# Fitting a minibinder to a helical surface on an SCP2 domain

A protein surface that mixes oily and charged groups poses a problem of compensation. Covering nonpolar side chains favors association, but polar groups that lose their water need new partners. The site considered here, on an SCP2 domain-containing protein from an Acidimicrobiales bacterium, presents tryptophan, methionine, valine and leucine alongside lysine and aspartate. The binder is a helical protein of 94 residues.

Target sequence: MADTEALDWITPLAARGPVPGLARPLRLSYVVPKTADGDLSFSATFEPADGDGGGDGDEADEVELTAVPKVADLLASGASTPNVAWMSGKLKVASGPTGPLLAVLALADSVAAAG

Starting binder: QSLVEKLLKKEETKEFLEKAKKNNPEKFEELKRSFKKMYGPKASDEIINALIFIKVASDPDFAKKFGISEEEIEKFGDEDFEELFREIKKKLSQ

All structures and outcomes below are computed by a structural model, and however plausible, they remain unmeasured.

In the starting complex, binder F35 and M38 in helix 3 cover target L102, with F35 also reaching W86 and M38 reaching A103 and A106. Binder I54 and K55 in helix 4 and F85 in helix 7 gather around target M87. Salt bridges join binder D61 to target K92 and binder K89 to target D109. Every mutation is made in the binder, and each step starts from the best design so far.

## 1. K55E/S58G/E82Q

For the K55E/S58G/E82Q variant, the predicted strength of binding shrinks sharply, and the mutations are discarded. Binder K55 originally lies against target W86 and M87 and hydrogen-bonds to the W86 backbone. S58 rests on target S88, while E82 only grazes V84.

Glutamate cannot donate lysine's hydrogen bond, and glycine both removes a side chain and tends to destabilize helices. Either could matter, but the variant has no reliable docked structure to consult.

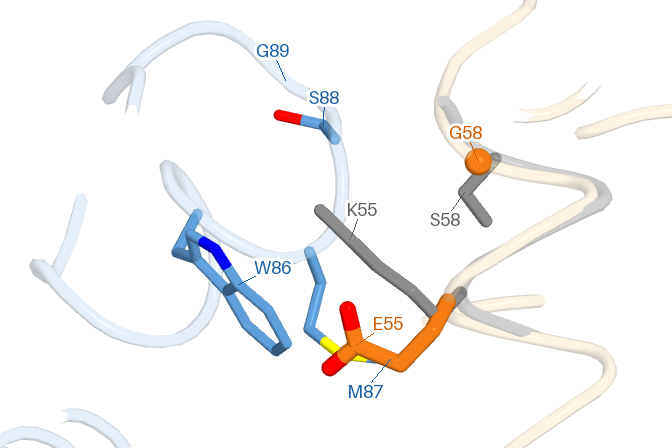
K55E and S58G, laid onto the earlier design's pose near target W86, M87, S88 and G89, with old side chains gray, new ones orange and target residues blue. Here and below, any dashes link polar atoms that lie close in one sampled model; the description keeps to bonds found in a majority of the models.

## 2. E82L

The modeled complex suggests that E82L tightens binding relative to the best design so far, and it is kept. Where glutamate in helix 7 hardly reaches target V84, leucine settles against it. The likely benefit is that a carboxylate with no evident partner gives way to a hydrocarbon group that covers the valine.

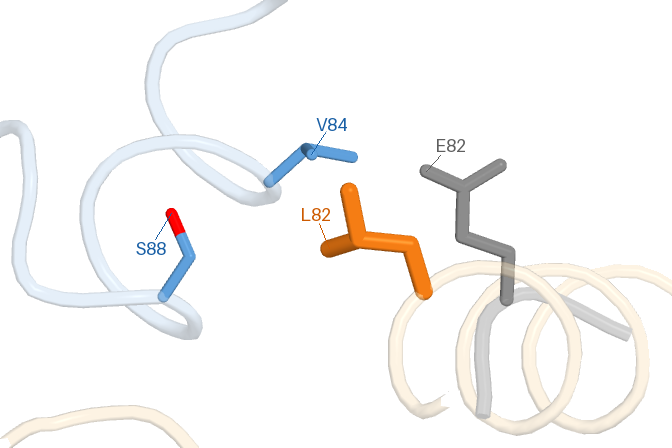
E82L beside target V84 and S88.

## 3. F35Y/D59N/L82I

The predicted interaction between the target and the F35Y/D59N/L82I variant suffers greatly, so the E82L design stands. Before mutation, binder F35 touches target W86, M87 and L102, loop residue D59 lies against G89, and L82 covers V84.

Each change looks conservative: an added hydroxyl, a neutralized charge, a shifted branch. Yet the model can no longer place the binder with confidence, and this step cannot tell which change is responsible.

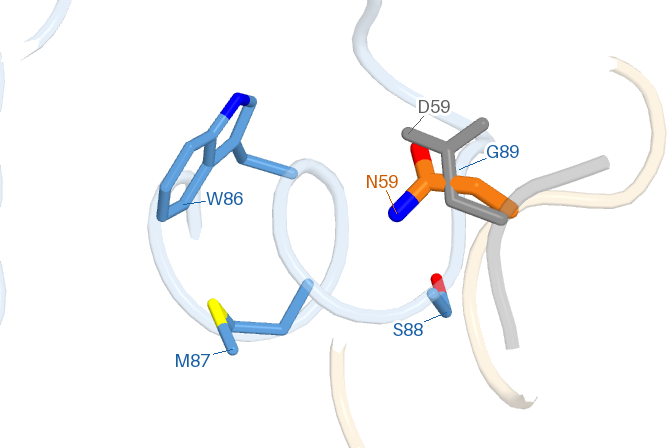
D59N near target W86, M87, S88 and G89.

## 4. K37A/K89E

Against the target, K37A/K89E makes for a worse predicted binder and is set aside. Alanine at 37 loses a marginal contact with target G21. In helix 7, binder K89 lies at the edge of target T81, V84 and D109. Its replacement, glutamate, hydrogen-bonds to N83 but brings a negative charge close to D109. Repulsion plausibly outweighs the new bond, although K37A may contribute.

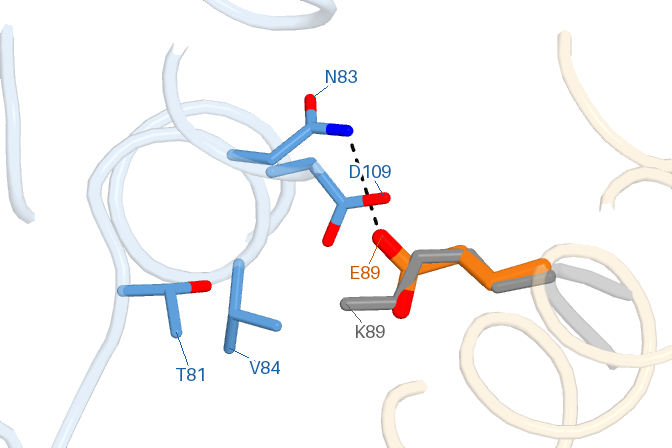
K89E among target T81, N83, V84 and D109.

## 5. F35Y

Against the best design so far, F35Y alone likely loses on binding by a wide margin, and phenylalanine stays. The variant yields no dependable pose. The original ring sits among target W86, M87 and L102, a largely nonpolar setting that probably offers a hydroxyl neither room nor a partner. This mutation would suffice to explain step 3, which therefore says little about D59N or L82I.

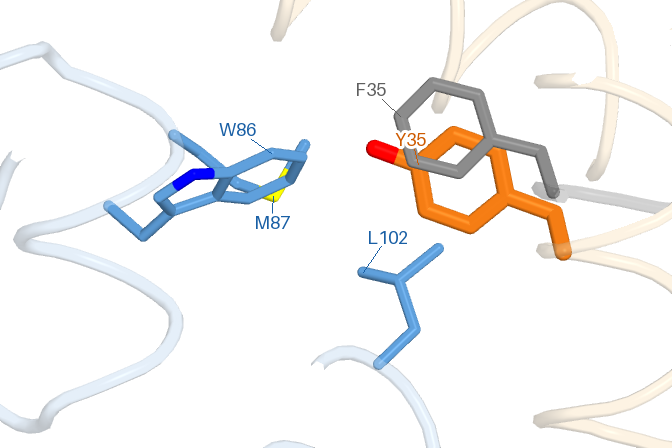
F35Y with target W86, M87 and L102.

## 6. I54M/D59F

For the I54M/D59F variant, computed binding strength falls steeply, and neither mutation is retained. Binder I54 normally presses on target M87, and D59 on G89. Methionine trades a compact, branched side chain for a flexible one, while phenylalanine puts a large ring where the loop approaches the target's backbone. Crowding is a reasonable guess, but the binder's placement is too uncertain to confirm it.

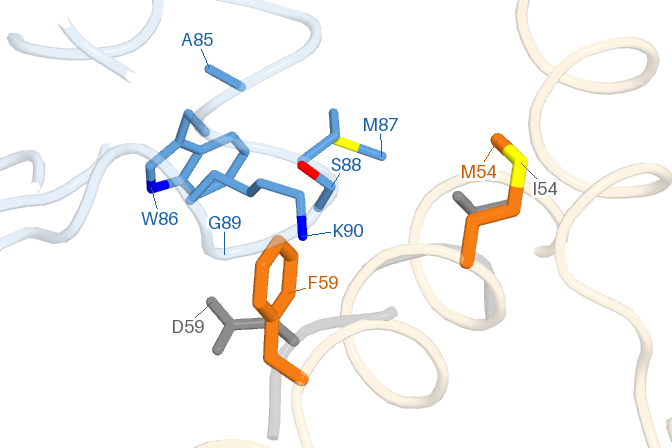
D59F and I54M, laid onto the earlier design's pose near target A85, W86, M87, S88, G89 and K90.

## 7. K55R/D59L/K89D

The model suggests that K55R/D59L/K89D greatly loosens binding, and the E82L design remains in place. No credible pose emerges. Arginine keeps the charge of binder K55, but its broad tip may not reproduce the fit against target W86 and M87. Leucine removes the carboxylate beside target G89, and aspartate at binder position 89 could repel target D109. The three effects cannot be separated.

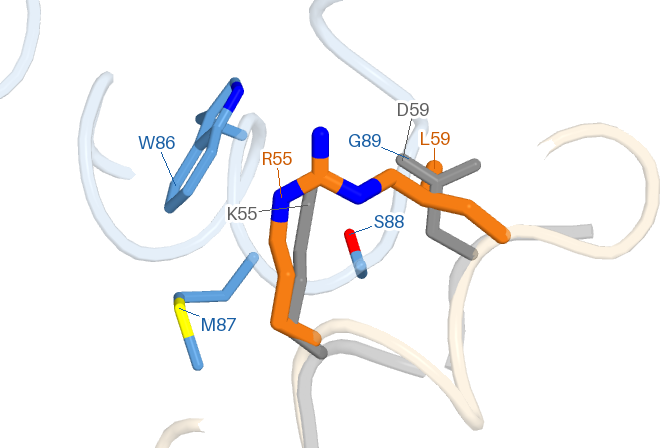
D59L and K55R, laid onto the earlier design's pose near target W86, M87, S88 and G89.

## 8. S34D/S58A/L82E

The predicted interaction between the target and the S34D/S58A/L82E variant benefits, and all three mutations are carried forward. Serine at 34 only skims target T98, G99 and L102, whereas aspartate meets G99 and hydrogen-bonds to its backbone. Alanine at 58, a good helix former, rests on target S88, which the serine had been only brushing.

The restored E82 now lies against target V84 and S88, hydrogen-bonds to S88 and forms a salt bridge with K90. Binder D59 also gains a salt bridge to target K92. Glutamate at 82 thus has partners it lacked before step 2, perhaps because the accompanying mutations let the binder seat differently. The gain belongs to the combination.

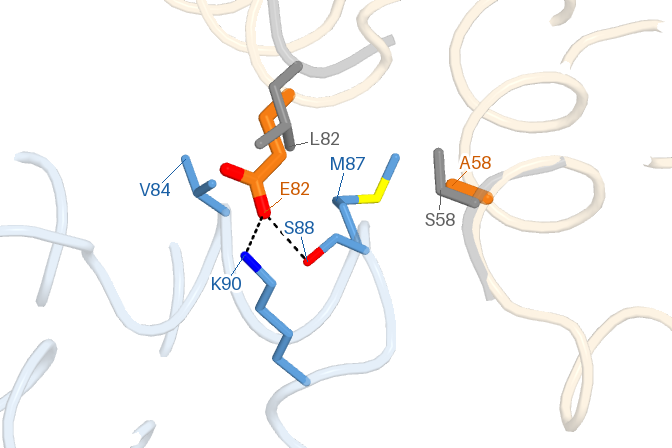
L82E and S58A with target V84, M87, S88 and K90.

## 9. A58V/K89P

Against the target, A58V/K89P is predicted to make a far worse binder, and it is dropped. In the current design, binder A58 fits against target S88 and K89 pairs with target D109. Valine adds bulk at a close approach, while proline removes the salt bridge and a backbone hydrogen-bond donor from helix 7. Either might explain why no convincing complex forms.

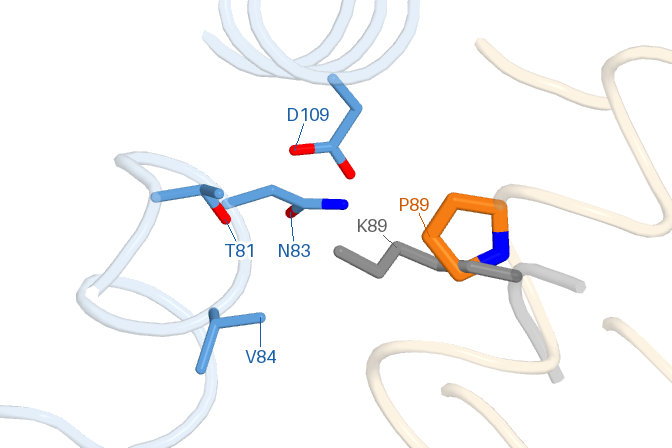
K89P near target T81, N83, V84 and D109.

## 10. K10R

Against the best design so far, K10R likely ties on binding and is not adopted. Neither lysine nor arginine at this loop position makes lasting contact with the target. The hydrogen bond from binder D34 to target G99 disappears in this model at no apparent cost, suggesting that it is dispensable.

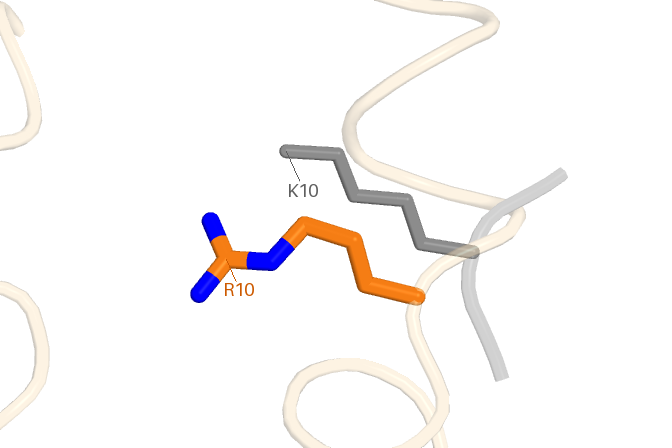
K10R, with no target residue close enough to be drawn.

## 11. L51M/I54M/D59Q

For the L51M/I54M/D59Q variant, predicted binding strength drops heavily, so the step 8 design holds. Both methionines contact target M87, an increase in contact at position 51, and binder F81 reaches target S88. However, glutamine at 59 merely leans on target K92, giving up aspartate's salt bridge and its contact with G89.

The losses spread. Binder K55 leaves target M87, D61 loses its salt bridge to K92, and E82 loses its hydrogen bond to S88. The longer side chains seem to gain local contacts at the expense of the overall fit.

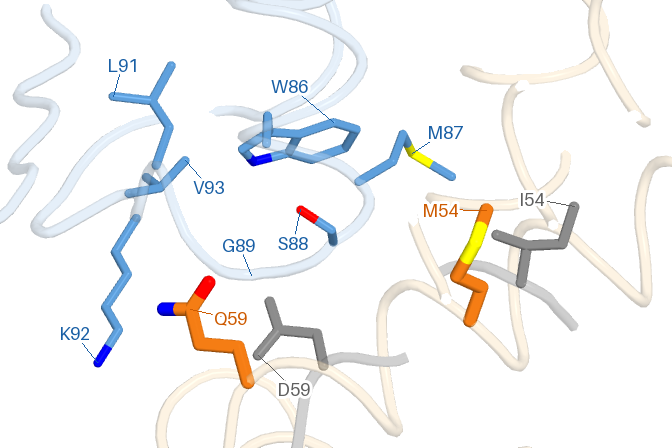
D59Q and I54M with target W86, M87, S88, G89, L91, K92 and V93.

## 12. D59Y

The calculation suggests that D59Y loosens binding severely, and aspartate is retained. The original side chain nestles against target G89 and pairs with K92, while the tyrosine variant has no trustworthy pose. This isolated mutation shows that position 59 is sensitive in its own right. A short acidic group probably suits this backbone-lined spot better than a bulky ring, consistent with the other replacements tried here.

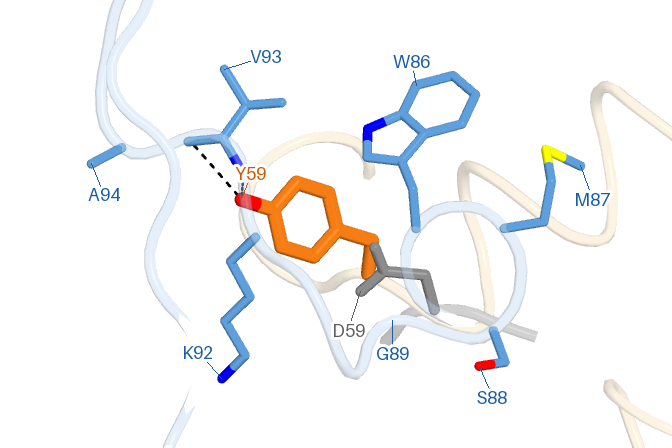
D59Y near target W86, M87, S88, G89, K92, V93 and A94.

## 13. K37N/K89L

The modeled interaction between the target and the K37N/K89L variant improves, making it the best design so far. Asparagine at 37 gives up the faint contact with target G21. Leucine at 89 surrenders the salt bridge to target D109 and only brushes that residue and N83.

The contacts do not explain the gain. They do indicate that the salt bridge is expendable, as exposed ion pairs often are.

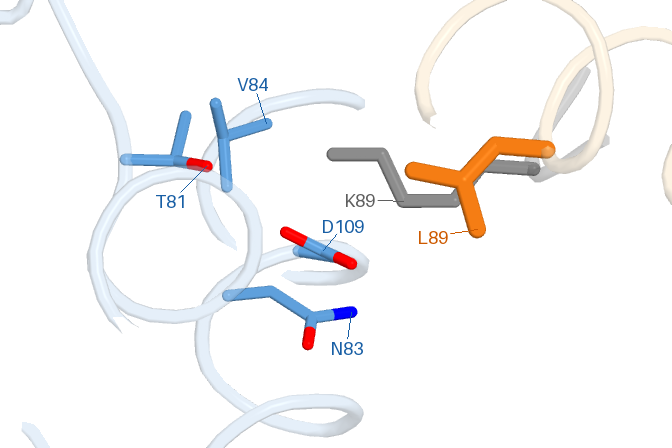
K89L near target T81, N83, V84 and D109.

## 14. Q1S/L51I/F62Y

Against the target, Q1S/L51I/F62Y makes for a better predicted binder and is carried forward. Position 1 stays clear of the target. Isoleucine at 51 fits against target M87, which leucine scarcely reached, and tyrosine at 62 lightly touches target W86 and T98, where phenylalanine had no steady contact.

Elsewhere, binder M38 contacts target A106, and D59 contacts S88 while losing its salt bridge to K92. Closer nonpolar packing is a plausible source of the gain, though no mutation is tested alone.

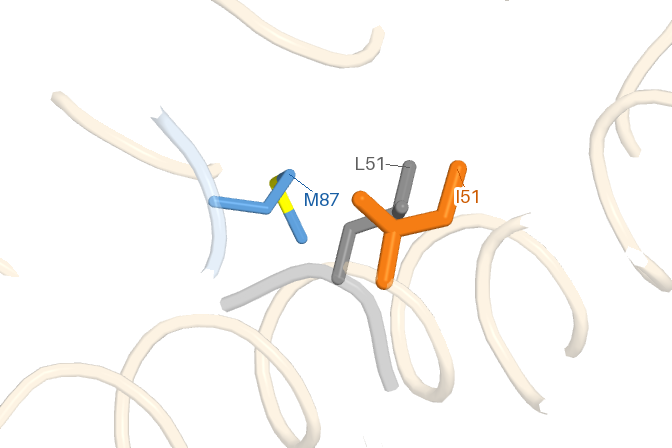
L51I beside target M87.

## 15. F85T/L89H

Against the best design so far, F85T/L89H likely loses heavily on binding and is rejected. Binder F85 spans target N83, V84 and M87, but the smaller threonine keeps only the latter two. Histidine at 89 moves onto N83 and hydrogen-bonds to it. Meanwhile, binder A58 and E82 both lose hold of target S88.

The aromatic ring may help seat helix 7, although histidine could also disturb it. As in step 4, a new bond to N83 does not rescue the variant.

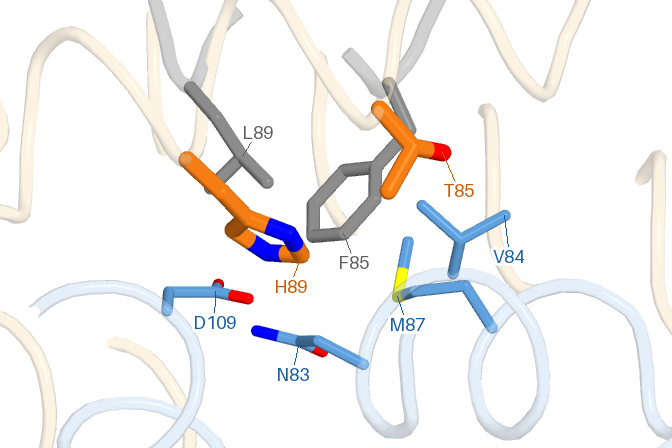
F85T and L89H with target N83, V84, M87 and D109.

## 16. D34G/I51F

For the D34G/I51F variant, the expected strength of binding shrinks, and the mutations are not kept. Binder D34 by now only skims target T98, G99 and L102, and glycine retains just a trace of contact with L102. Phenylalanine at 51, despite its size, touches target M87 less than isoleucine does. Poorer shape matching, a less stable helix 3, or both could be responsible.

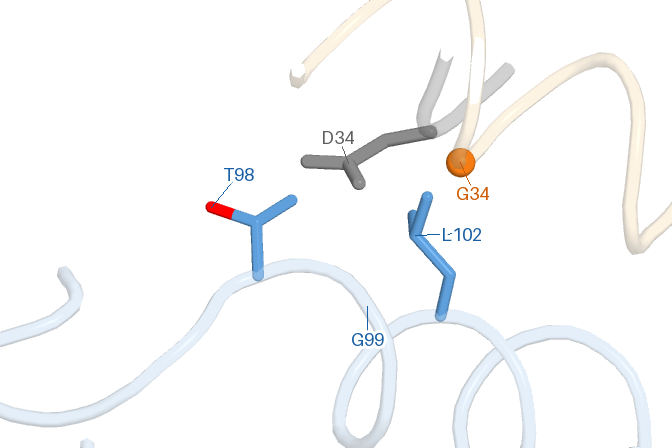
D34G near target T98, G99 and L102.

## What this target wants from a binder

The best design overall comes from step 14 and carries Q1S/S34D/K37N/L51I/S58A/F62Y/K89L. Its interface is modeled with confidence, and it is predicted to bind far better than the starting design.

Final binder: SSLVEKLLKKEETKEFLEKAKKNNPEKFEELKRDFKNMYGPKASDEIINAIIFIKVAADPDYAKKFGISEEEIEKFGDEDFEELFREILKKLSQ

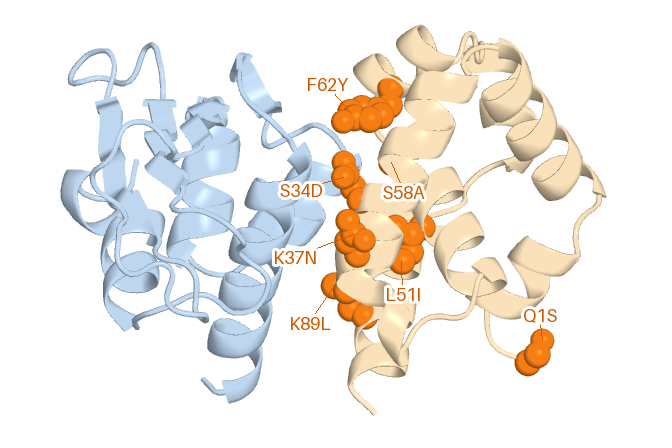
The whole final complex, with the target pale blue, the binder pale orange and side chains that differ from the start as orange spheres.

The predictions favor a closely fitted nonpolar center around target W86, M87 and L102. Binder F35, I51, I54, K55 and F85 surround M87, with K55 also hydrogen-bonding to the W86 backbone, and M38 covers L102, A103 and A106. Position 35 needs a ring without a hydroxyl. The support for isoleucine at 51 and 54, lysine at 55 and phenylalanine at 85 comes from combined mutations and is less direct.

Along target S88 and G89, the models favor short side chains, with alanine at binder position 58 and aspartate at 59. Around the rim, they favor acids facing the target's lysines: binder D61 pairs with K92, and E82 pairs with K90 while hydrogen-bonding to S88. Binder Y39 hydrogen-bonds to target N83 and R86 rests on V84, though neither is varied here.

The predictions argue against bulk at binder position 59, and more tentatively against glycine or proline in the contacting helices and acids near target D109. They favor an added contact only when the surrounding fit is preserved.